Point mutants of a nanobody against a Parabacteroides RelE/ParE family toxin

The target was a type II toxin-antitoxin system RelE/ParE family toxin from Parabacteroides.

Target sequence: MTIKWSKSAKKDLDNIYDFYSNHSEMLATKIYNSLIDDADRLLQFPFMAPKELLLTDEAKEYRSLISNKHYKIIYYVKRNTIRIAAVWDCRQNTKRLKKLFNH

Starting nanobody, numbered sequentially along the chain: QVQLVESGGGMVQPGGSLRLSCAASGFTFSDYAMSWVRRAPGKGPEWVSDIWRSGHTKWYADSVKGRFTISRDNAKNTLYLQMNSLKPEDTALYYCARALGGRRGKADHWGQGTQVTVSS

Modelled complex:
């Protein structure tokens, strides 16, 4: 089983890094690395995170893993691959999350 | 003291393959993300690939995606780059780098590099 990050999810990581780096590069680096470490743990337990009920796209069954208390690592599993679709700040408006996936 | 020693470079024809190695010492290798960076003659550094400390998450520059494969052996403290379908534009000095994490291209230690030359 392998893990792949979408272009959008990589951009989410960069934005999170930039947000924290204005205050502390050490903190930004810690959070950035921790998000990737948490995603990599899914390789041992691909279905450990619950289904993301706010994302009912029938083509993909999204799941969300909480990381660093308030980030959701949003992913799905297809053909023996864990696909990271987004990294979302849970403190943001949930309607914005639905718009990113449902347009 | 942190040491990174690259090897496996050489001269190869277009379409050929090479495998680069980087022997790491002086730090806990498995705690760090690692990178390959290259410098072509007369050009600045170009990021090639990253691999996370677990060895599972890997990222590639568009110019090498599908042709190059990064890997690591944490038990042997060694980073690898398998380069297939080599092109003349891949000619460069290839560096192993210890990544700080975060934005691409941030590293605190570099090796001396190993030369890759692709010509007919």
């Amino acid at each position: 089983m392998t893990i792949k990050w979408s272009k959008s999810a990589k951009k989410d990581l960069d934005n999170i890094y930039d947000f924290y780096s204005n205050h502390s590069e050490m903190l930004a680096t810690k959070i950035y690395n921790s998000l990737i470490d948490d995603a990599d743990r899914l390789l041992q337990f691909p279905f450990m995170a619950p289904k993301e009920l706010l994302l009912t796209d029938e083509a993909k069954e999204y799941r969300s893993l909480i990381s660093n208390k308030h980030y959701k690592i949003i992913y799905y599993v297809k053909r023996n691959t864990i696909r990271i679709a987004a990294v979302w700040d849970c403190r943001q408006n949930t309607k914005r999350l639905k718009k990113l996936f449902n347009h | 003291q942190v040491q990174l020693v690259e090897s496996g470079g050489g001269m190869v024809q277009p379409g050929g393959s090479l495998r680069l190695s980087c022997a790491a010492s002086g730090f806990t290798f498995s705690d760090y993300a690692m990178s390959w960076v290259r410098r072509a003659p007369g050009k600045g550094p170009e990021w090639v690939s990253d691999i996370w400390r677990s060895g599972h998450t890997k990222w590639y520059a568009d110019s090498v995606k599908g042709r190059f494969t990064i890997s690591r052996d944490n038990a042997k403290n060694t980073l690898y780059l398998q380069m297939n379908s080599l092109k003349p534009e891949d000619t460069a000095l290839y560096y192993c780098a210890r990544a700080l994490g975060g934005r691409r291209g941030k590293a605190d230690h570099w090796g001396q590099g190993t030369q890759v030359t692709v010509s007919s």

All structures were modeled rather than measured, so every effect on binding should be read as a prediction.

The G102W mutation in CDR3 made the nanobody less likely to bind, by the model, than the starting design, which remained the baseline. Trp102 kept the glycine's backbone hydrogen bond to target Tyr32 and added packing against that ring and target Tyr17. In CDR2, however, Thr57 lost contact with target Ile36, and Trp59 with target Trp5 and Leu13. Accommodating the large ring may have shifted the rest of the interface.

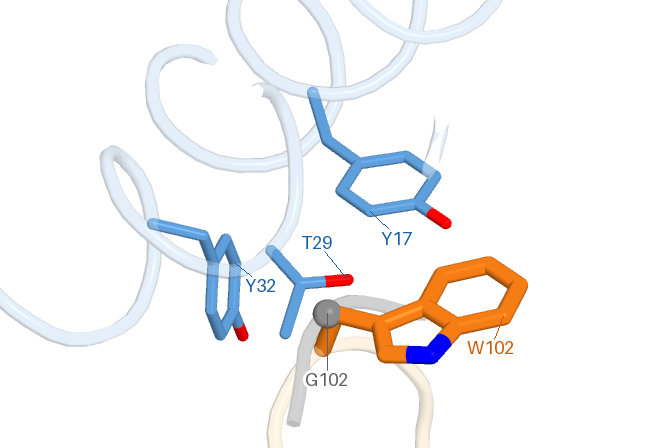
G102W near target Tyr17, Thr29 and Tyr32, with the old side chain in gray, the new one in orange and target residues in blue. The close-ups each come from a single predicted structure, whose polar contacts are dashed; the text follows the consensus of the predictions, so the two can differ.

With R103N, also in CDR3, the modeled likelihood of binding was about the same, and the baseline stood. Arg103 had rested against target Tyr17 and formed a salt bridge with target Asp18, whereas asparagine only grazed the surface. Binder Gly102 lost its hydrogen bond as well, but the neighboring Arg104 took over the bridge to Asp18, which may have compensated.

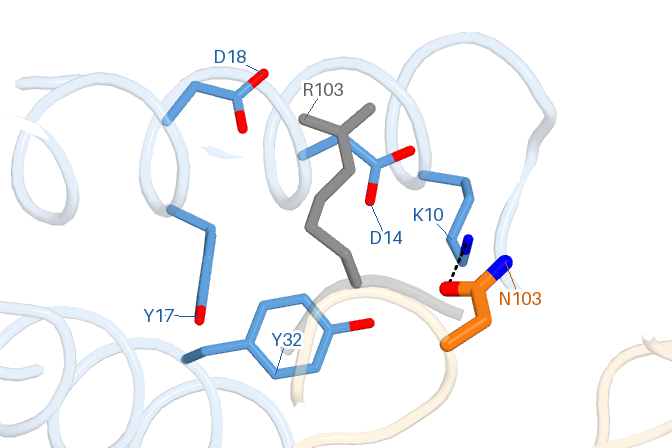
R103N with target Lys10, Asp14, Tyr17, Asp18 and Tyr32.

The model rated the CDR2 mutant R53Y less likely to bind, and it was dropped. Tyrosine lay against target Asp37 but could not reproduce the arginine's salt bridge to it, and binder Trp59 lost contact with target Leu13. The ring may have imposed bulk without the benefit of a complementary charge.

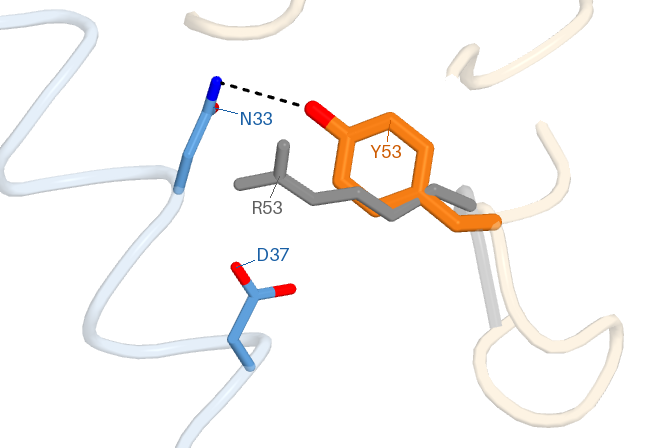
R53Y beside target Asn33 and Asp37.

R53G, at the same position, was more likely to bind by the model and became the baseline. Glycine also gave up the bridge to target Asp37, but other binder residues gained contacts: Trp52 hydrogen-bonded to target Asn33, Leu100 met target Thr29, and Arg103 settled against target Lys10 while losing its bridge to Asp18. Since tyrosine and glycine both removed the charge, their opposite outcomes suggested that room or backbone flexibility mattered more here than the salt bridge.

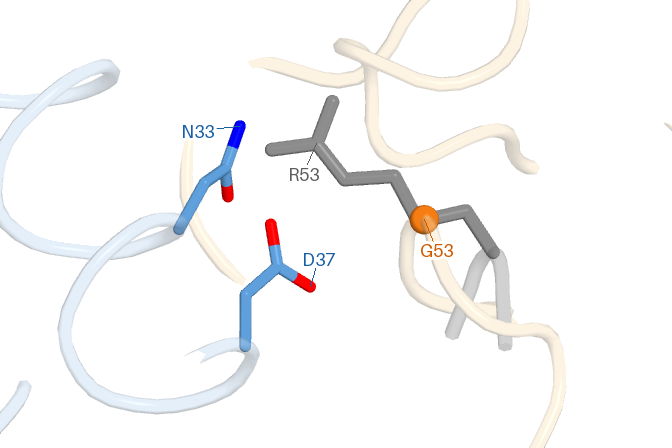
R53G beside target Asn33 and Asp37.

On this new baseline, R103P made predicted binding far less likely and was not kept. Arg103 now bridged to target Asp14 as well as lying against target Lys10. Proline exchanged these interactions for contact with target Tyr17, and binder Leu100 came away from target Thr29. Because asparagine had been tolerated, albeit on the earlier baseline, proline's restriction of the backbone probably added to any cost of losing the charge.

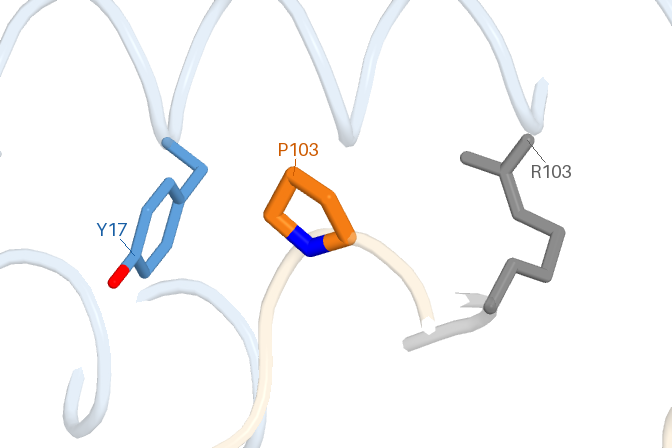
R103P near target Tyr17, with the previous binder superimposed on the new pose.

The CDR3 mutant G101R was far less likely to bind, by the model, and was set aside. Gly101 had only skimmed the target, while arginine lay against target Asp14, Tyr17 and Tyr32 and formed a salt bridge with Asp18. The only listed loss was the backbone hydrogen bond from binder Gly102 to target Tyr32, so the contacts explained the result poorly. The loop may have depended on a conformation that glycine adopts most easily.

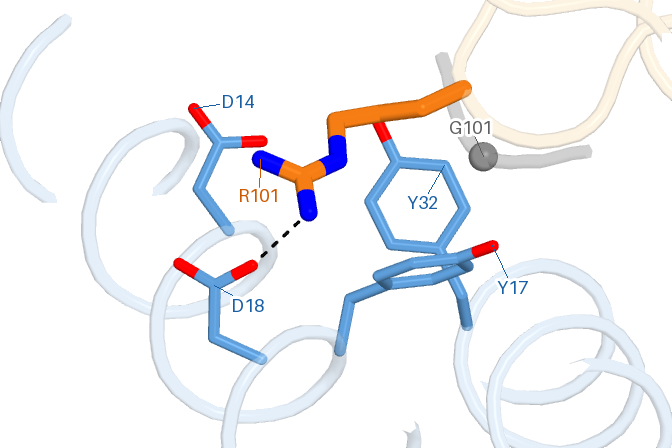
G101R among target Asp14, Tyr17, Asp18 and Tyr32.

Reversing a CDR3 charge with R103D made binding far less likely in the model, so arginine stayed. The mutant could not be placed reliably on the target, leaving its contacts unknown. Aspartate would have put a negative charge near target Asp14, the arginine's salt-bridge partner, a plausible source of repulsion that neutral asparagine had avoided.

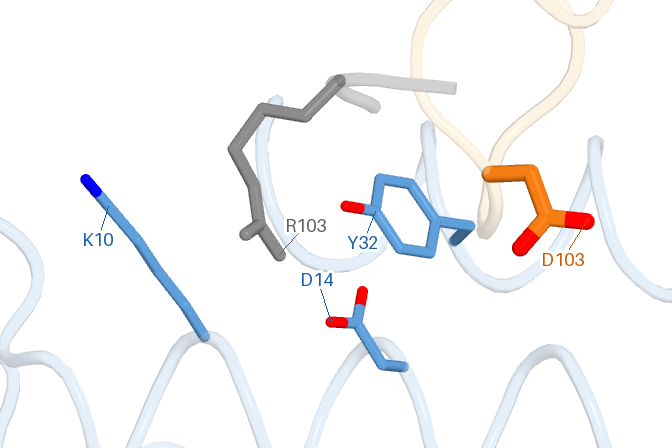
R103D superimposed on the baseline pose, with target Lys10, Asp14 and Tyr32.

L100D, earlier in the same loop, was far less likely to bind by the model and was discarded. Leu100 had rested on target Thr29, and no dependable complex emerged with aspartate in its place. A carboxylate is costly to remove from water and was probably a poor substitute for that nonpolar contact.

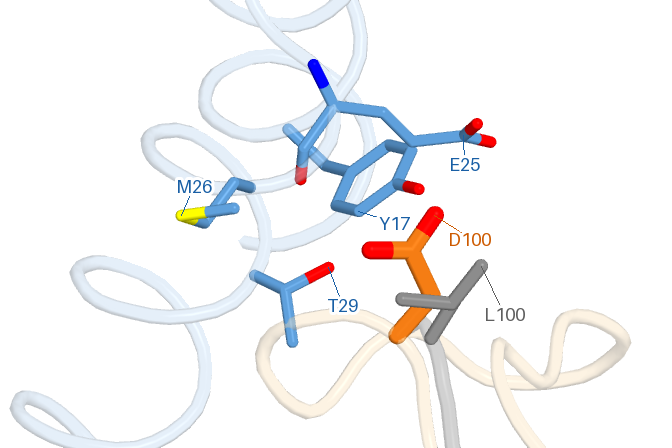
L100D superimposed on the baseline pose, with target Tyr17, Glu25, Met26 and Thr29.

For R104Y in CDR3, the predicted likelihood of binding fell sharply, and the baseline held. Arg104 had formed salt bridges with target Asp14 and Asp18, a helical turn apart, while lying against target Tyr17. The mutant's binding mode was uncertain, but a neutral ring presumably could not satisfy this acidic patch.

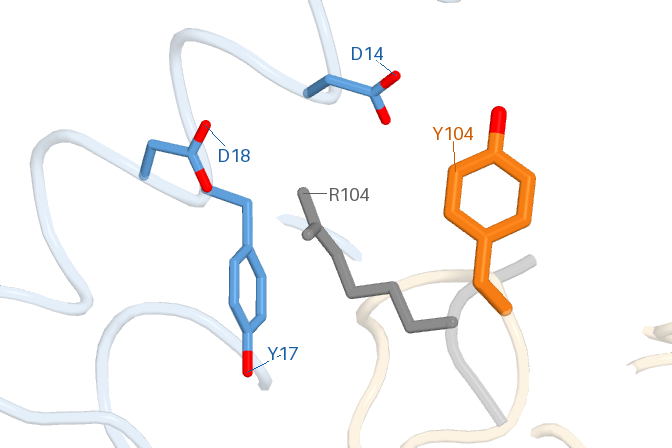
R104Y with target Asp14, Tyr17 and Asp18.

In CDR2, W59Y left the nanobody far less likely to bind, by the model, and tryptophan was retained. Trp59 had packed against target Trp5, Lys10 and Ile36, whereas the mutant yielded no trustworthy arrangement. Although also aromatic, tyrosine is smaller and more polar, and may have covered too little of this largely hydrophobic surface.

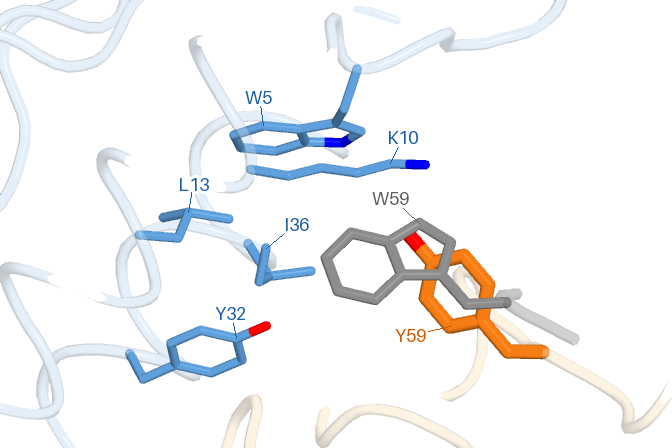
W59Y with target Trp5, Lys10, Leu13, Tyr32 and Ile36.

The nearby T57M mutation made modeled binding far less likely and was not carried forward. Thr57 had combined packing against target Ile36 with a hydrogen bond to target Asp40, a mixed role suited to a short side chain bearing both a methyl and a hydroxyl. The mutant's position on the target was unresolved, but methionine's greater length and lack of a hydroxyl were plausible causes.

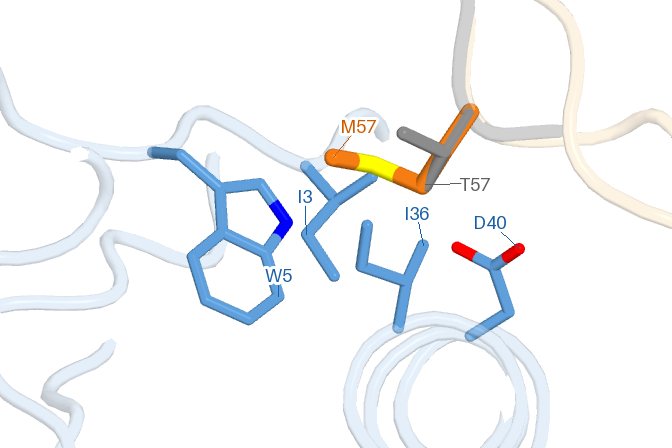
T57M superimposed on the baseline pose, with target Ile3, Trp5, Ile36 and Asp40.

By the model, the CDR2 mutant H56G was more likely to bind, and the baseline became R53G+H56G. His56 had leaned on target Leu43, which glycine only brushed. Meanwhile binder Thr57 gained a hydrogen bond to target Trp5, binder Trp59 reached target Tyr32, and binder Leu100 traded its contact with target Thr29 for a backbone hydrogen bond to target Asn33. Binder Trp52 stopped packing against Asn33, and binder Gly102 lost its bond to Tyr32. Removing the imidazole may have let the Thr57 and Trp59 segment seat well enough to outweigh these losses.

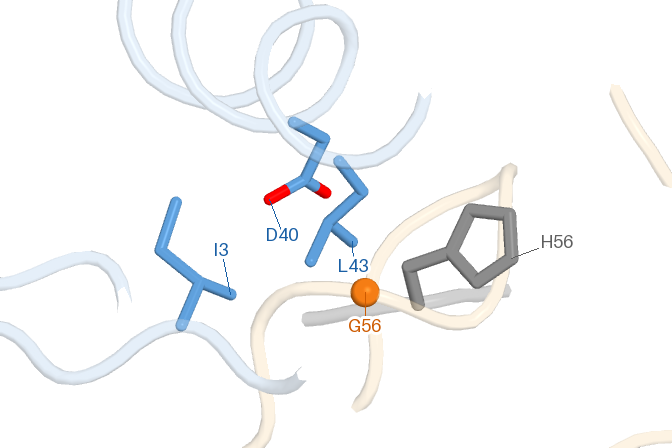
H56G near target Ile3, Asp40 and Leu43.

Adding W52F in CDR2 raised the predicted likelihood of binding, and the mutation joined the baseline. Phenylalanine preserved the packing against target Tyr32 and Ile36 but lacked the tryptophan's hydrogen bond to target Asn33. In CDR3, Leu100 gave up its own bond to Asn33 and returned to target Thr29, Gly102 regained its bond to Tyr32, and Arg103 again met target Lys10. The smaller ring appeared to supply the necessary hydrophobic surface while allowing CDR3 to fit better.

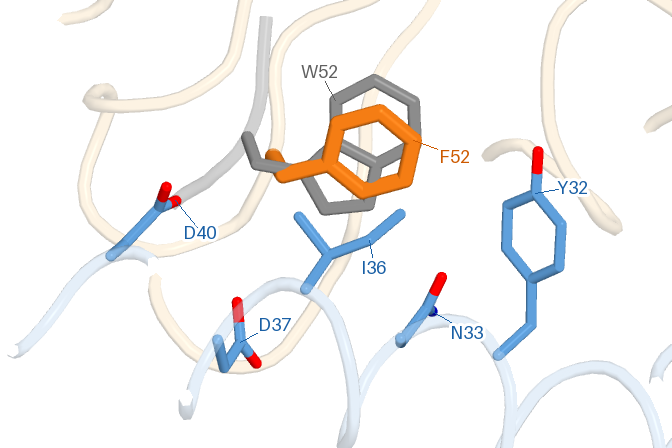
W52F with target Tyr32, Asn33, Ile36, Asp37 and Asp40.

The CDR1 mutant A33F was far less likely to bind, by the model, and alanine was kept. Where Ala33 had made only light contact with target Asn33, phenylalanine pressed against it and target Tyr32. Binder Asp31, Ser54 and Gly56 gained backbone hydrogen bonds to target Asn33, Asp37 and Asp40, respectively. However, binder Thr57 no longer packed against target Trp5, and binder Gly102 and Arg103 lost their hydrogen bonds to Tyr32. The added bulk may have displaced interactions more valuable than those it created.

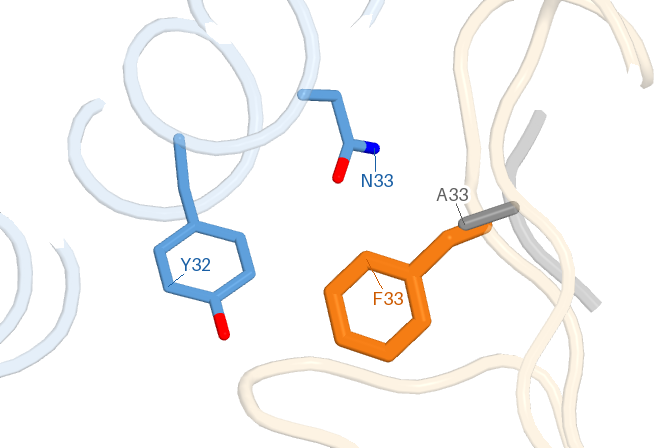
A33F beside target Tyr32 and Asn33.

Repeated on the W52F+R53G+H56G baseline, W59Y again made binding far less likely in the model and was dropped. Trp59 by then spanned target Trp5, Lys10, Leu13, Tyr32 and Ile36, and the tyrosine mutant once more had no reliable placement. The same result in both backgrounds suggested that this patch needed the broad indole ring.

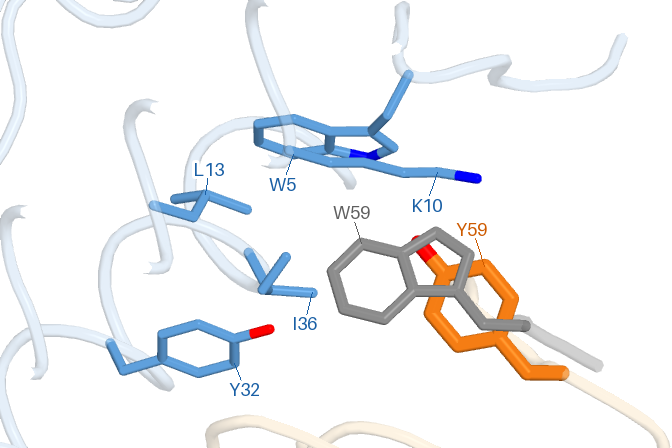
W59Y with target Trp5, Lys10, Leu13, Tyr32 and Ile36.

G102W, repeated on that same baseline, was far less likely to bind by the model and was not adopted. Tryptophan again lay against target Tyr17 and Tyr32, but this time lost the backbone hydrogen bond. Binder Trp59 separated from target Ile36, binder Arg103 lost its contacts with target Lys10 and Tyr32, and binder Arg104 came near the like charge of Lys10. As before, local packing seemed to come at the expense of the wider interface.

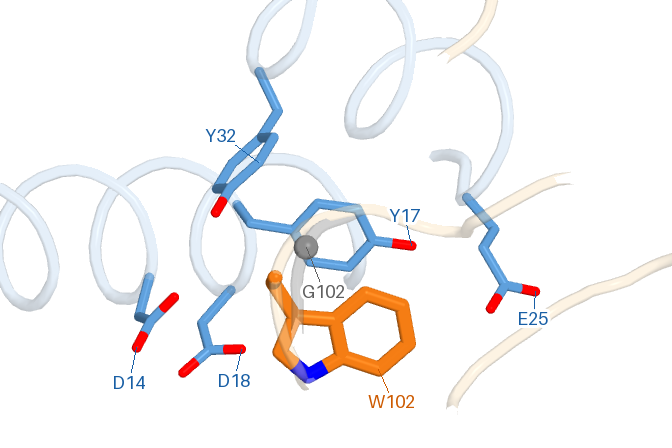
G102W with target Asp14, Tyr17, Asp18, Glu25 and Tyr32.

The best design in the series was W52F+R53G+H56G. By the model it was far more likely to bind than the starting nanobody, and its interface was predicted with confidence.

Final sequence: QVQLVESGGGMVQPGGSLRLSCAASGFTFSDYAMSWVRRAPGKGPEWVSDIFGSGGTKWYADSVKGRFTISRDNAKNTLYLQMNSLKPEDTALYYCARALGGRRGKADHWGQGTQVTVSS

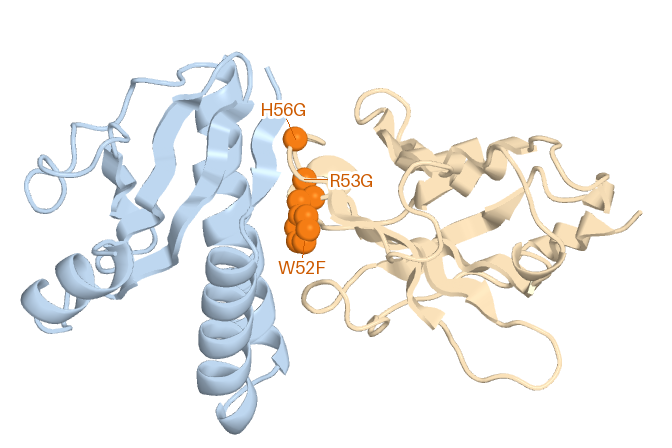
The final complex, with the target in pale blue, the binder in pale orange and the side chains that differ from the start as orange spheres.

Overall, the predictions favored a CDR2 that covered the target's hydrophobic surface, with Trp59 across Trp5, Lys10, Leu13, Tyr32 and Ile36, and the compact Phe52 against target Tyr32 and Ile36. Small hydroxyl-bearing binder residues suited the adjoining polar groups: Ser54 and Thr57 hydrogen-bonded to target Asp40, and Thr57 also engaged target Trp5 and Ile36. In CDR3, the predictions favored nonpolar Leu100 against target Thr29, a backbone hydrogen bond from Gly102 to target Tyr32, and positive charges facing the target's acids. Binder Arg103 paired with Asp14, binder Arg104 with Asp14 and Asp18, and binder Lys106, which was never varied, with Glu25.

Glycine was preferred at binder positions 53 and 56, apparently because it let the neighboring residues fit. The predictions disfavored large side chains at binder positions 33, 101 and 102 even when they added contacts, as well as aspartate at 100 or 103, proline at 103, methionine at 57, and tyrosine at 53, 59 or 104.